# Reading a nanobody interface on acylphosphatase

Target, a Chitinophagaceae acylphosphatase: MQKTVAITVRGKVQGVWFRRYTLEKAQQLLLTGTVRNTPDGDVAVVATGTEDQLADFIEWCWMGSPKSKVTSVTVEDKELQKFEGFEVVR

Starting nanobody: EVQLQASGGGLVQPGGSLRLSCAASGIISSINAMSWYRQAPGKQREVVATIFSSGRIFYQDSVEGRFTISRDMAKNTVYLQMNSLKPEDTAVYFCNAGVGRWMNDQYWGQGTQVTVSS

Structure prediction before any mutation:
């Protein structure tokens, strides 16, 4: 069963290739959705996949990209939304 | 509800070792991550190491290779073995539990002081 979640990643997460690593990880886990930088300095992800795929992805978000410094990850359940792939957006 | 009891801090010289312990009690079946954070004076609290219920482990770059997080399932206790300590490791260390499927509910223990000074 697929679910959609909105994920907010906070910390030193912009300007550190976070969105590119997010795209790669999401593709490895067969997730669809989007990732973008927010004006507040966070990274926002909307992701659709199975609960197990999403759990693995959320664990990865805590690790982040090599140069990132993640200080928090919060997740909100969303109404199911379908995407064609996983994209970096503005 | 989860209660966390942290202990094991102290004063050590550079190059020394300490082992922190964090015992969890209460409704512990829904804990999906146990972490150590630290906060130095004038700085923001930062994650040091996390062990997830999946068995996956995360370390901050500055401590990887020197610190080891581990868990004793029978005692519901998480440990942080800190070796090759440096003055920059000086901080108050906090234990944290992430509860729920997405670890959105977080519980904190009391801080324990680690001081690395010659």
């Amino acid at each position: 069963m697929q679910k959609t979640v909105a994920i907010t990643v906070r910390g030193k997460v912009q300007g550190v290739w976070f969105r590119r690593y997010t795209l790669e990880k999401a593709q490895q886990l067969l997730l669809t959705g989007t990732v973008r930088n927010t004006p507040d300095g966070d990274v926002a992800v909307v992701a659709t996949g199975t609960e197990d795929q999403l759990a693995d992805f959320i664990e990865w978000c805590w690790m982040g990209s090599p140069k990132s410094k993640v200080t928090s990850v919060t997740v909100e359940d969303k109404e199911l939304q379908k995407f064609e792939g996983f994209e970096v957006v503005r | 509800e989860v209660q966390l009891q942290a202990s094991g801090g102290g004063l050590v010289q550079p190059g020394g070792s300490l082992r922190l312990s964090c015992a969890a009690s209460g409704i512990i079946s829904s804990i999906n991550a146990m972490s150590w954070y630290r906060q130095a004076p004038g700085k923001q609290r930062e994650v040091v190491a996390t062990i997830f219920s999946s068995g996956r482990i995360f370390y901050q770059d500055s401590v990887e290779g020197r610190f080891t997080i581990s868990r004793d399932m029978a005692k519901n206790t998480v440990y942080l073995q800190m070796n090759s300590l440096k003055p920059e490791d000086t901080a108050v260390y906090f234990c944290n539990a992430g509860v729920g499927r997405w670890m959105n509910d977080q519980y904190w223990g009391q801080g324990t002081q680690v001081t690395v000074s010659s």

The site spans a target helix, including Glu51 to Met63, and strands bearing Val5, Val75 and Asp77. The binder's CDR2 loop meets the helix through Phe52, Ser54, Arg56 and Phe58, while CDR3 contributes Arg101, Trp102 and Asn104. Numbering is sequential along each chain, not by an antibody scheme.

All structures and outcomes here are computed, not measured. Every swap is in the binder, and each mutant is compared with the template, the best design so far.

## CDR2 and the target helix

Problem: Is binding predicted to improve with proline in place of Ser54 and arginine in place of Asn104?

Solution: No, it is far worse, with no reliable pose. Ser54 hydrogen-bonds to target Glu59, and Asn104 to the backbone of target Val75. Proline lacks serine's hydroxyl and arginine is much longer than asparagine, so either could be responsible.

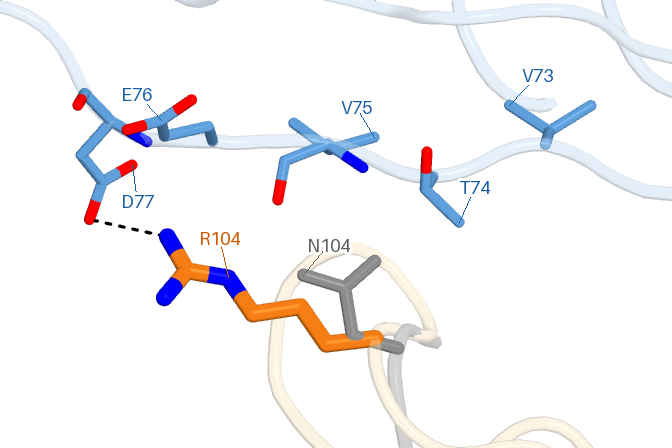
Arginine in place of Asn104 near target Thr74 and Val75, with the old side chain gray, the new orange and target residues blue. In every panel, a dashed line is a polar contact in that particular model; the discussion ignores those that don't recur across predictions.

Problem: Tighter or looser predicted binding with asparagine in place of Arg56 and tyrosine in place of Phe58?

Solution: Neither, really, so the template stays. Asn56 trades a salt bridge with target Glu59 for a hydrogen bond. Tyr58 keeps target Met63, adding Trp62 and a hydrogen bond to the Val70 backbone. Gains and losses may cancel.

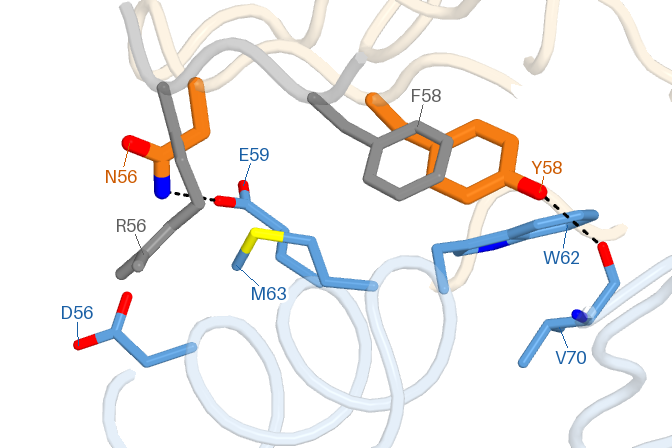
Asn56 and Tyr58 with target Glu59, Trp62, Met63 and Val70.

Problem: Does predicted affinity fall with asparagine in place of Phe52 and leucine in place of Phe58?

Solution: Yes, affinity is lost, and the placement becomes uncertain. In the template, Phe52 lies against target Glu59 and Trp62, and Phe58 against Met63. Small, polar asparagine may cover that surface poorly.

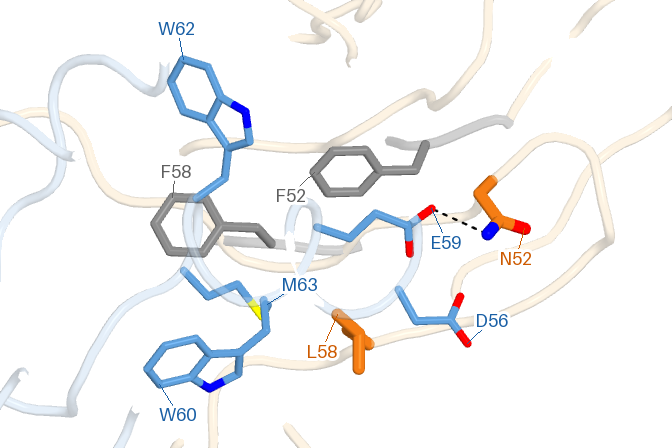
Asn52 and Leu58 with target Glu59, Trp62 and Met63.

Problem: Evaluate the predicted effect of tyrosine in place of Phe52 and leucine in place of Arg56.

Solution: Affinity decreases sharply, and no dependable pose emerges. Leucine can neither pair with nor hydrogen-bond to target Glu59, while tyrosine adds a hydroxyl to a packed ring. Either may hurt.

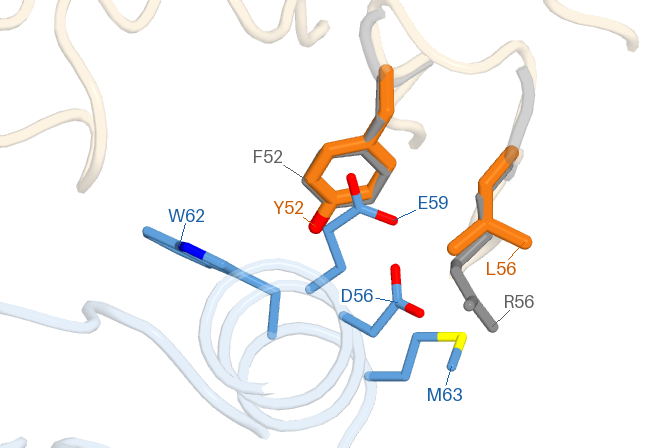
Leu56 and Tyr52, laid onto the template's pose, with target Glu59, Trp62 and Met63.

Problem: Is binding predicted to improve with glycine in place of Ser54 and tyrosine in place of Arg56?

Solution: No, it is far worse, and the pose is unresolved. The swaps remove both the hydroxyl and the positive charge that engage target Glu59, a plausible cause.

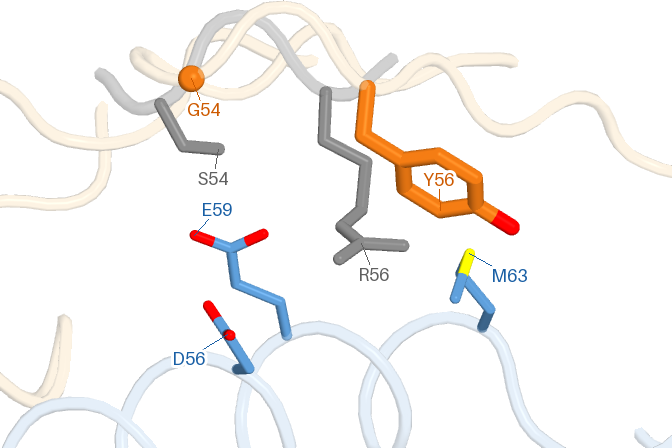
Tyr56 and Gly54 with target Asp56, Glu59 and Met63.

Problem: Tighter or looser predicted binding with threonine in place of Ile28 and isoleucine in place of Phe58?

Solution: Tighter, and this mutant becomes the template. Ile58 touches target Met63 as phenylalanine did, and CDR1 position 28 makes no lasting contact before or after. The contacts leave the gain unexplained.

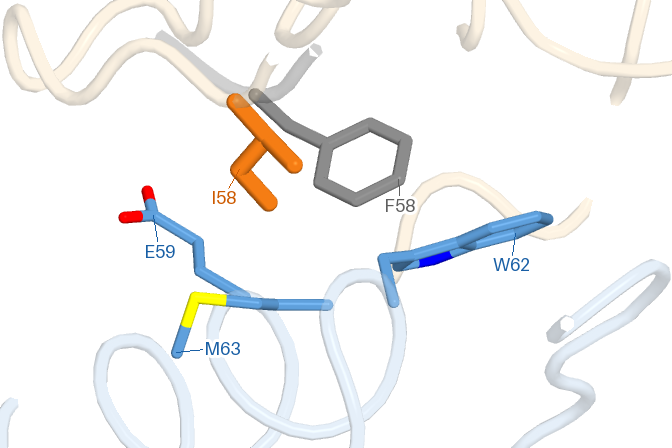
Isoleucine in place of Phe58, with target Glu59, Trp62 and Met63.

## Both loops, from helix to strand

Problem: Does predicted affinity fall with tyrosine in place of Trp102 and tryptophan in place of Asn104?

Solution: Yes, steeply, with no trustworthy pose. Trp102 nestles among target Val5, Leu54, Ala55, Ile58 and Val75 and hydrogen-bonds to Asp77. Tyrosine may underfill this hydrophobic pocket, and Trp104 may disrupt the bond to Val75.

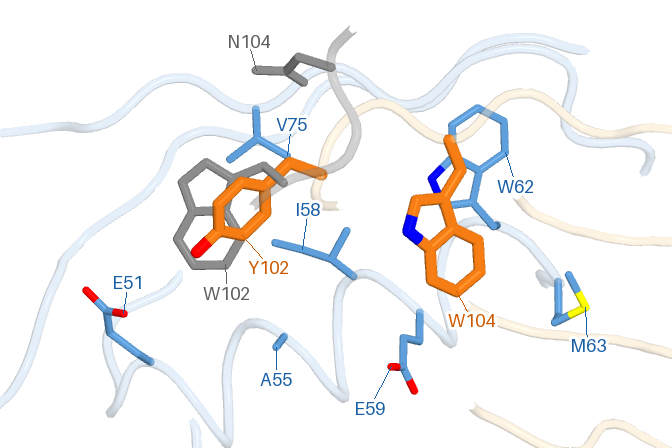
Tyr102 and Trp104 with target Ala55, Ile58, Trp62 and Val75.

Problem: Evaluate the predicted effect of glycine in place of Ser54 and tyrosine in place of Arg56 on the current template.

Solution: Affinity again decreases sharply, without a settled pose. Here Arg56 bridges to both target Asp56 and Glu59, so the mutant appears to give up even more charge pairing, along with serine's hydrogen bond.

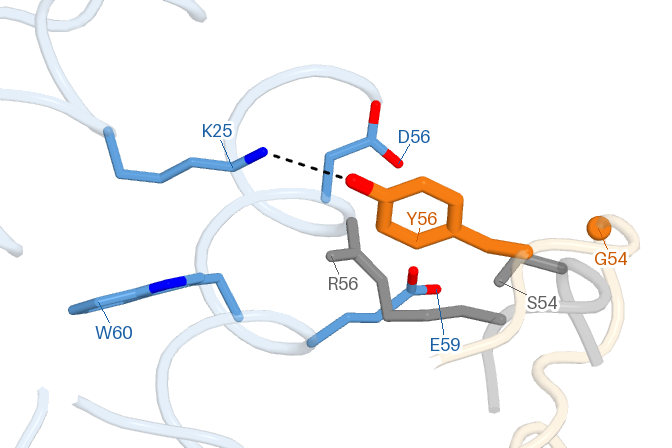
Tyr56 and Gly54 with target Lys25, Asp56 and Glu59.

Problem: Is binding predicted to improve with glutamine in place of Arg56 and histidine in place of Asn104?

Solution: No, it is far worse, and the docking is uncertain. Glutamine cannot form arginine's salt bridges, but neutral Asn56 was tolerated alongside Tyr58. Disturbing the bond to target Val75 may therefore matter too.

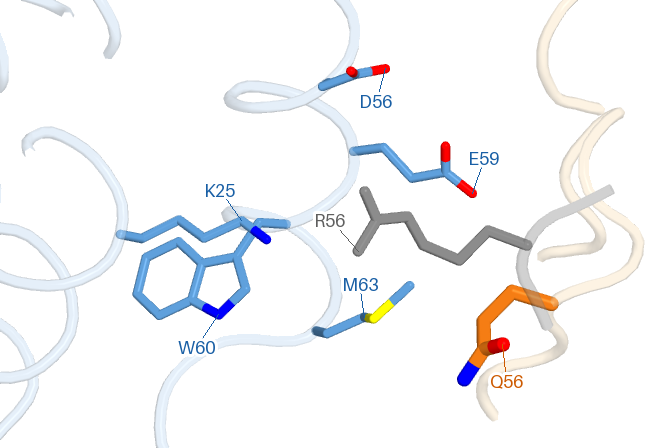
Glutamine in place of Arg56, with target Lys25, Asp56 and Glu59.

Problem: Tighter or looser predicted binding with glycine in place of Asn32 and leucine in place of Gly98?

Solution: Tighter, and both swaps enter the template. Leu98 reaches target Trp62 where glycine had no steady contact, while position 32 stays off the interface. Trp102 gains packing on target Glu51, Arg101 loses it, and Arg56 loses packing on Glu59. The new hydrophobic contact is the likeliest benefit, though it is not tested alone.

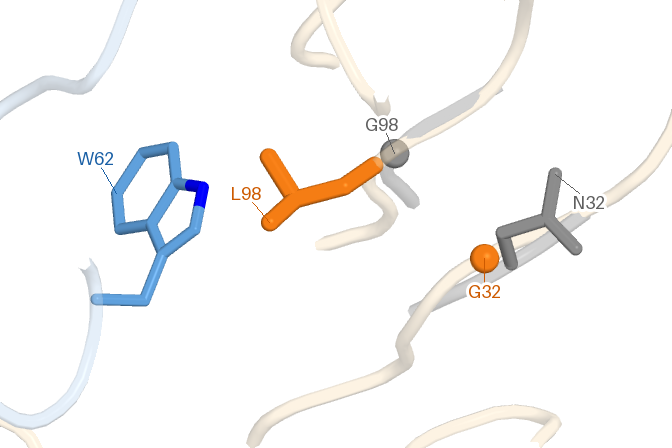
Leu98 and Gly32 with target Trp62.

Problem: Does predicted affinity fall with histidine in place of Phe52 and valine in place of Asn104?

Solution: Yes, heavily, and no clear pose remains. Histidine offers target Trp62 a smaller, more polar ring, and valine's side chain cannot hydrogen-bond to Val75. Both are plausible costs.

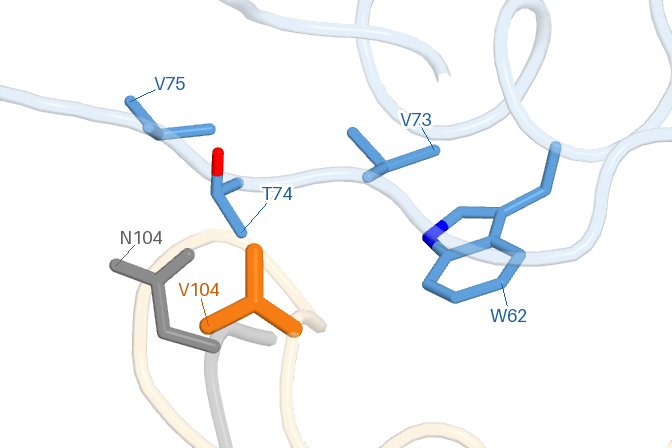
Valine in place of Asn104, with target Val73, Thr74 and Val75.

Problem: Evaluate the predicted effect of aspartate in place of Phe52 and arginine in place of Trp102.

Solution: Affinity decreases greatly, with no credible pose. Two aromatic anchors become charges: aspartate may repel target Glu59, and arginine probably suits the hydrophobic pocket poorly.

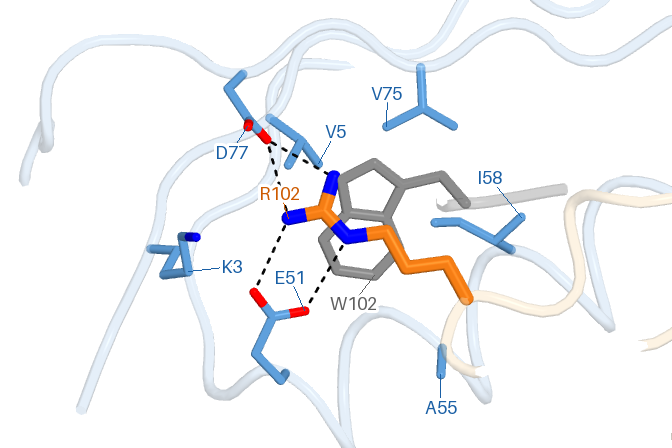
Arginine in place of Trp102, with target Val5, Ile58, Val75 and Asp77.

## The acidic residues and their neighbors

Problem: Is binding predicted to improve with lysine in place of Arg56 and tyrosine in place of Gln106?

Solution: No, it is far worse. Lys56 keeps target Met63 but loses the salt bridges to Asp56 and Glu59. New contacts, Tyr106 with target Trp62 and Phe52 with Met63, do not rescue it. Positive charge alone seems insufficient at position 56.

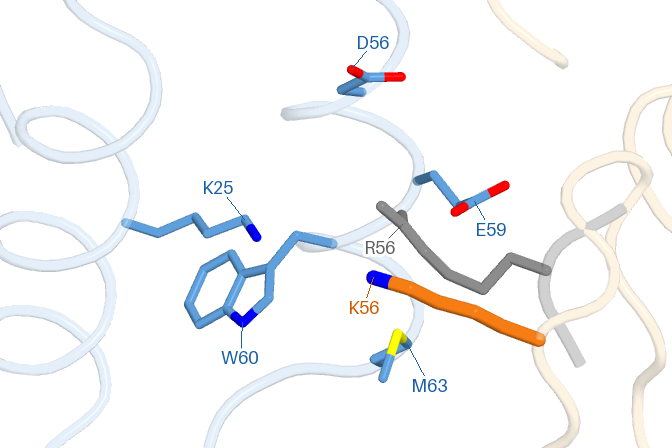
Lysine in place of Arg56, with target Asp56, Glu59 and Met63.

Problem: Tighter or looser predicted binding with threonine in place of Ser54 and phenylalanine in place of Arg101?

Solution: Looser. Thr54 preserves the hydrogen bond to target Glu59, while Phe101 merely rests against Glu51, giving up salt bridges to Glu51 and Asp77. Leaving those acids without this polar partner may explain the loss.

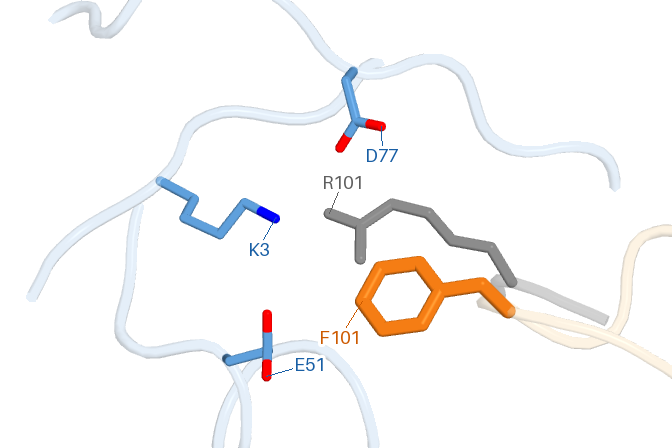
Phenylalanine in place of Arg101, with target Lys3, Glu51 and Asp77.

Problem: Does predicted affinity fall with tyrosine in place of Ile58 and histidine in place of Arg101?

Solution: No, it rises, making this the template. His101 replaces the salt bridges with a hydrogen bond to target Glu51 and avoids arginine's like-charge encounter with Lys3, which may help. Tyr58 keeps target Met63, Phe52 gains it, and Arg56 adds a hydrogen bond to the Asp56 backbone. Neither swap can be credited alone.

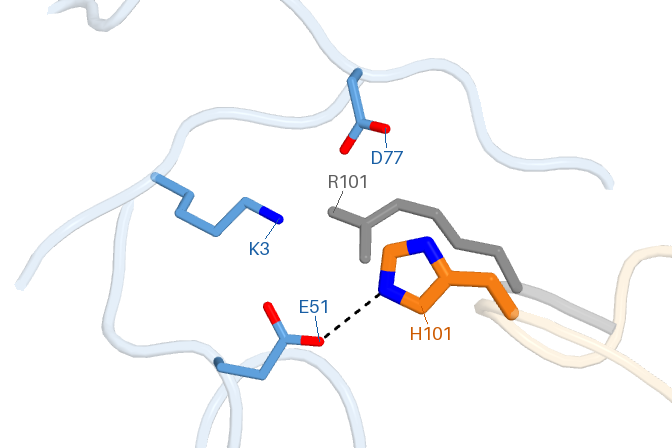
Histidine in place of Arg101, with target Lys3, Glu51 and Asp77.

Problem: Evaluate the predicted effect of tryptophan in place of Leu98 and arginine in place of Trp102.

Solution: Affinity decreases sharply, and the pose is indeterminate. Arginine again displaces the pocket's large ring, the probable cause, though Trp98 might also crowd target Trp62.

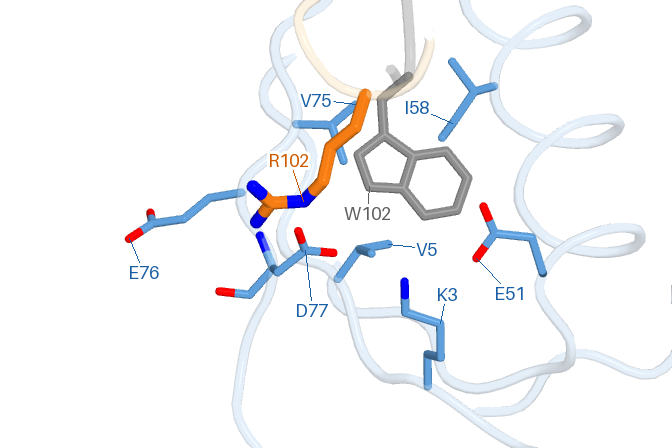
Arg102, laid onto the template's pose, with target Val5, Ile58, Val75 and Asp77.

Problem: Is binding predicted to improve with phenylalanine in place of Ser54 and tryptophan in place of Arg56?

Solution: No, it is far worse. Both rings touch target Met63, and Phe54 also meets Glu59, but their predecessors' polar bonds to Asp56 and Glu59 vanish. Phe52 loses Glu59 and Met63, and Tyr58 loses Met63, suggesting that the added bulk displaces the loop.

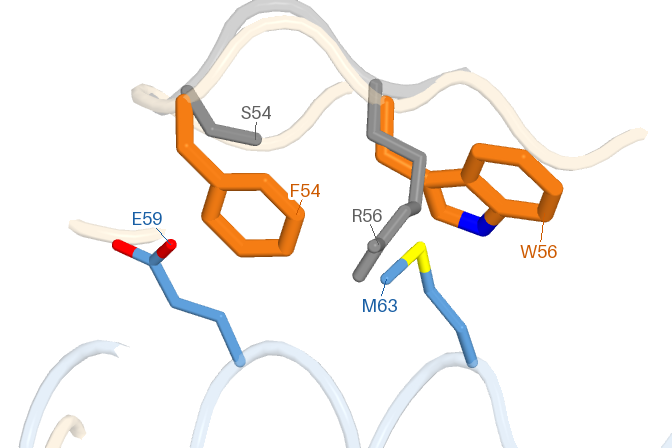
Trp56 and Phe54 with target Glu59 and Met63, the template laid onto the mutant's pose.

## The whole interface

The best design carries Thr28, Gly32, Tyr58, Leu98 and His101. Its predicted binding is far better than the starting nanobody's, and its interface is modelled with confidence.

Final sequence: EVQLQASGGGLVQPGGSLRLSCAASGITSSIGAMSWYRQAPGKQREVVATIFSSGRIYYQDSVEGRFTISRDMAKNTVYLQMNSLKPEDTAVYFCNALVGHWMNDQYWGQGTQVTVSS

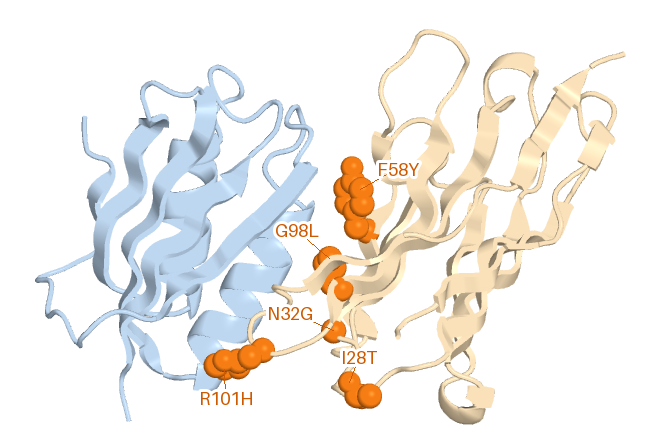
The final complex, with the target pale blue, the binder pale orange and side chains that differ from the start as orange spheres.

Because the swaps come in pairs, single-position preferences are inferences. In CDR3, the predictions favor tryptophan at 102 for the target's hydrophobic pocket, asparagine at 104 for the Val75 backbone, leucine at 98 against Trp62, and histidine at 101 as a polar partner for Glu51. The unchanged Met103 adds packing on target Ile58 and Glu59.

In CDR2, they favor phenylalanine at 52 over target Glu59, Trp62 and Met63, with tyrosine or isoleucine at 58 against Met63. The target's Asp56 and Glu59 are best served by a small hydroxyl side chain at binder position 54 and arginine at 56.

They disfavor charged or smaller residues at 52 and 102, bulky rings at 54 and 56, a purely hydrophobic residue at 101, and replacing Asn104.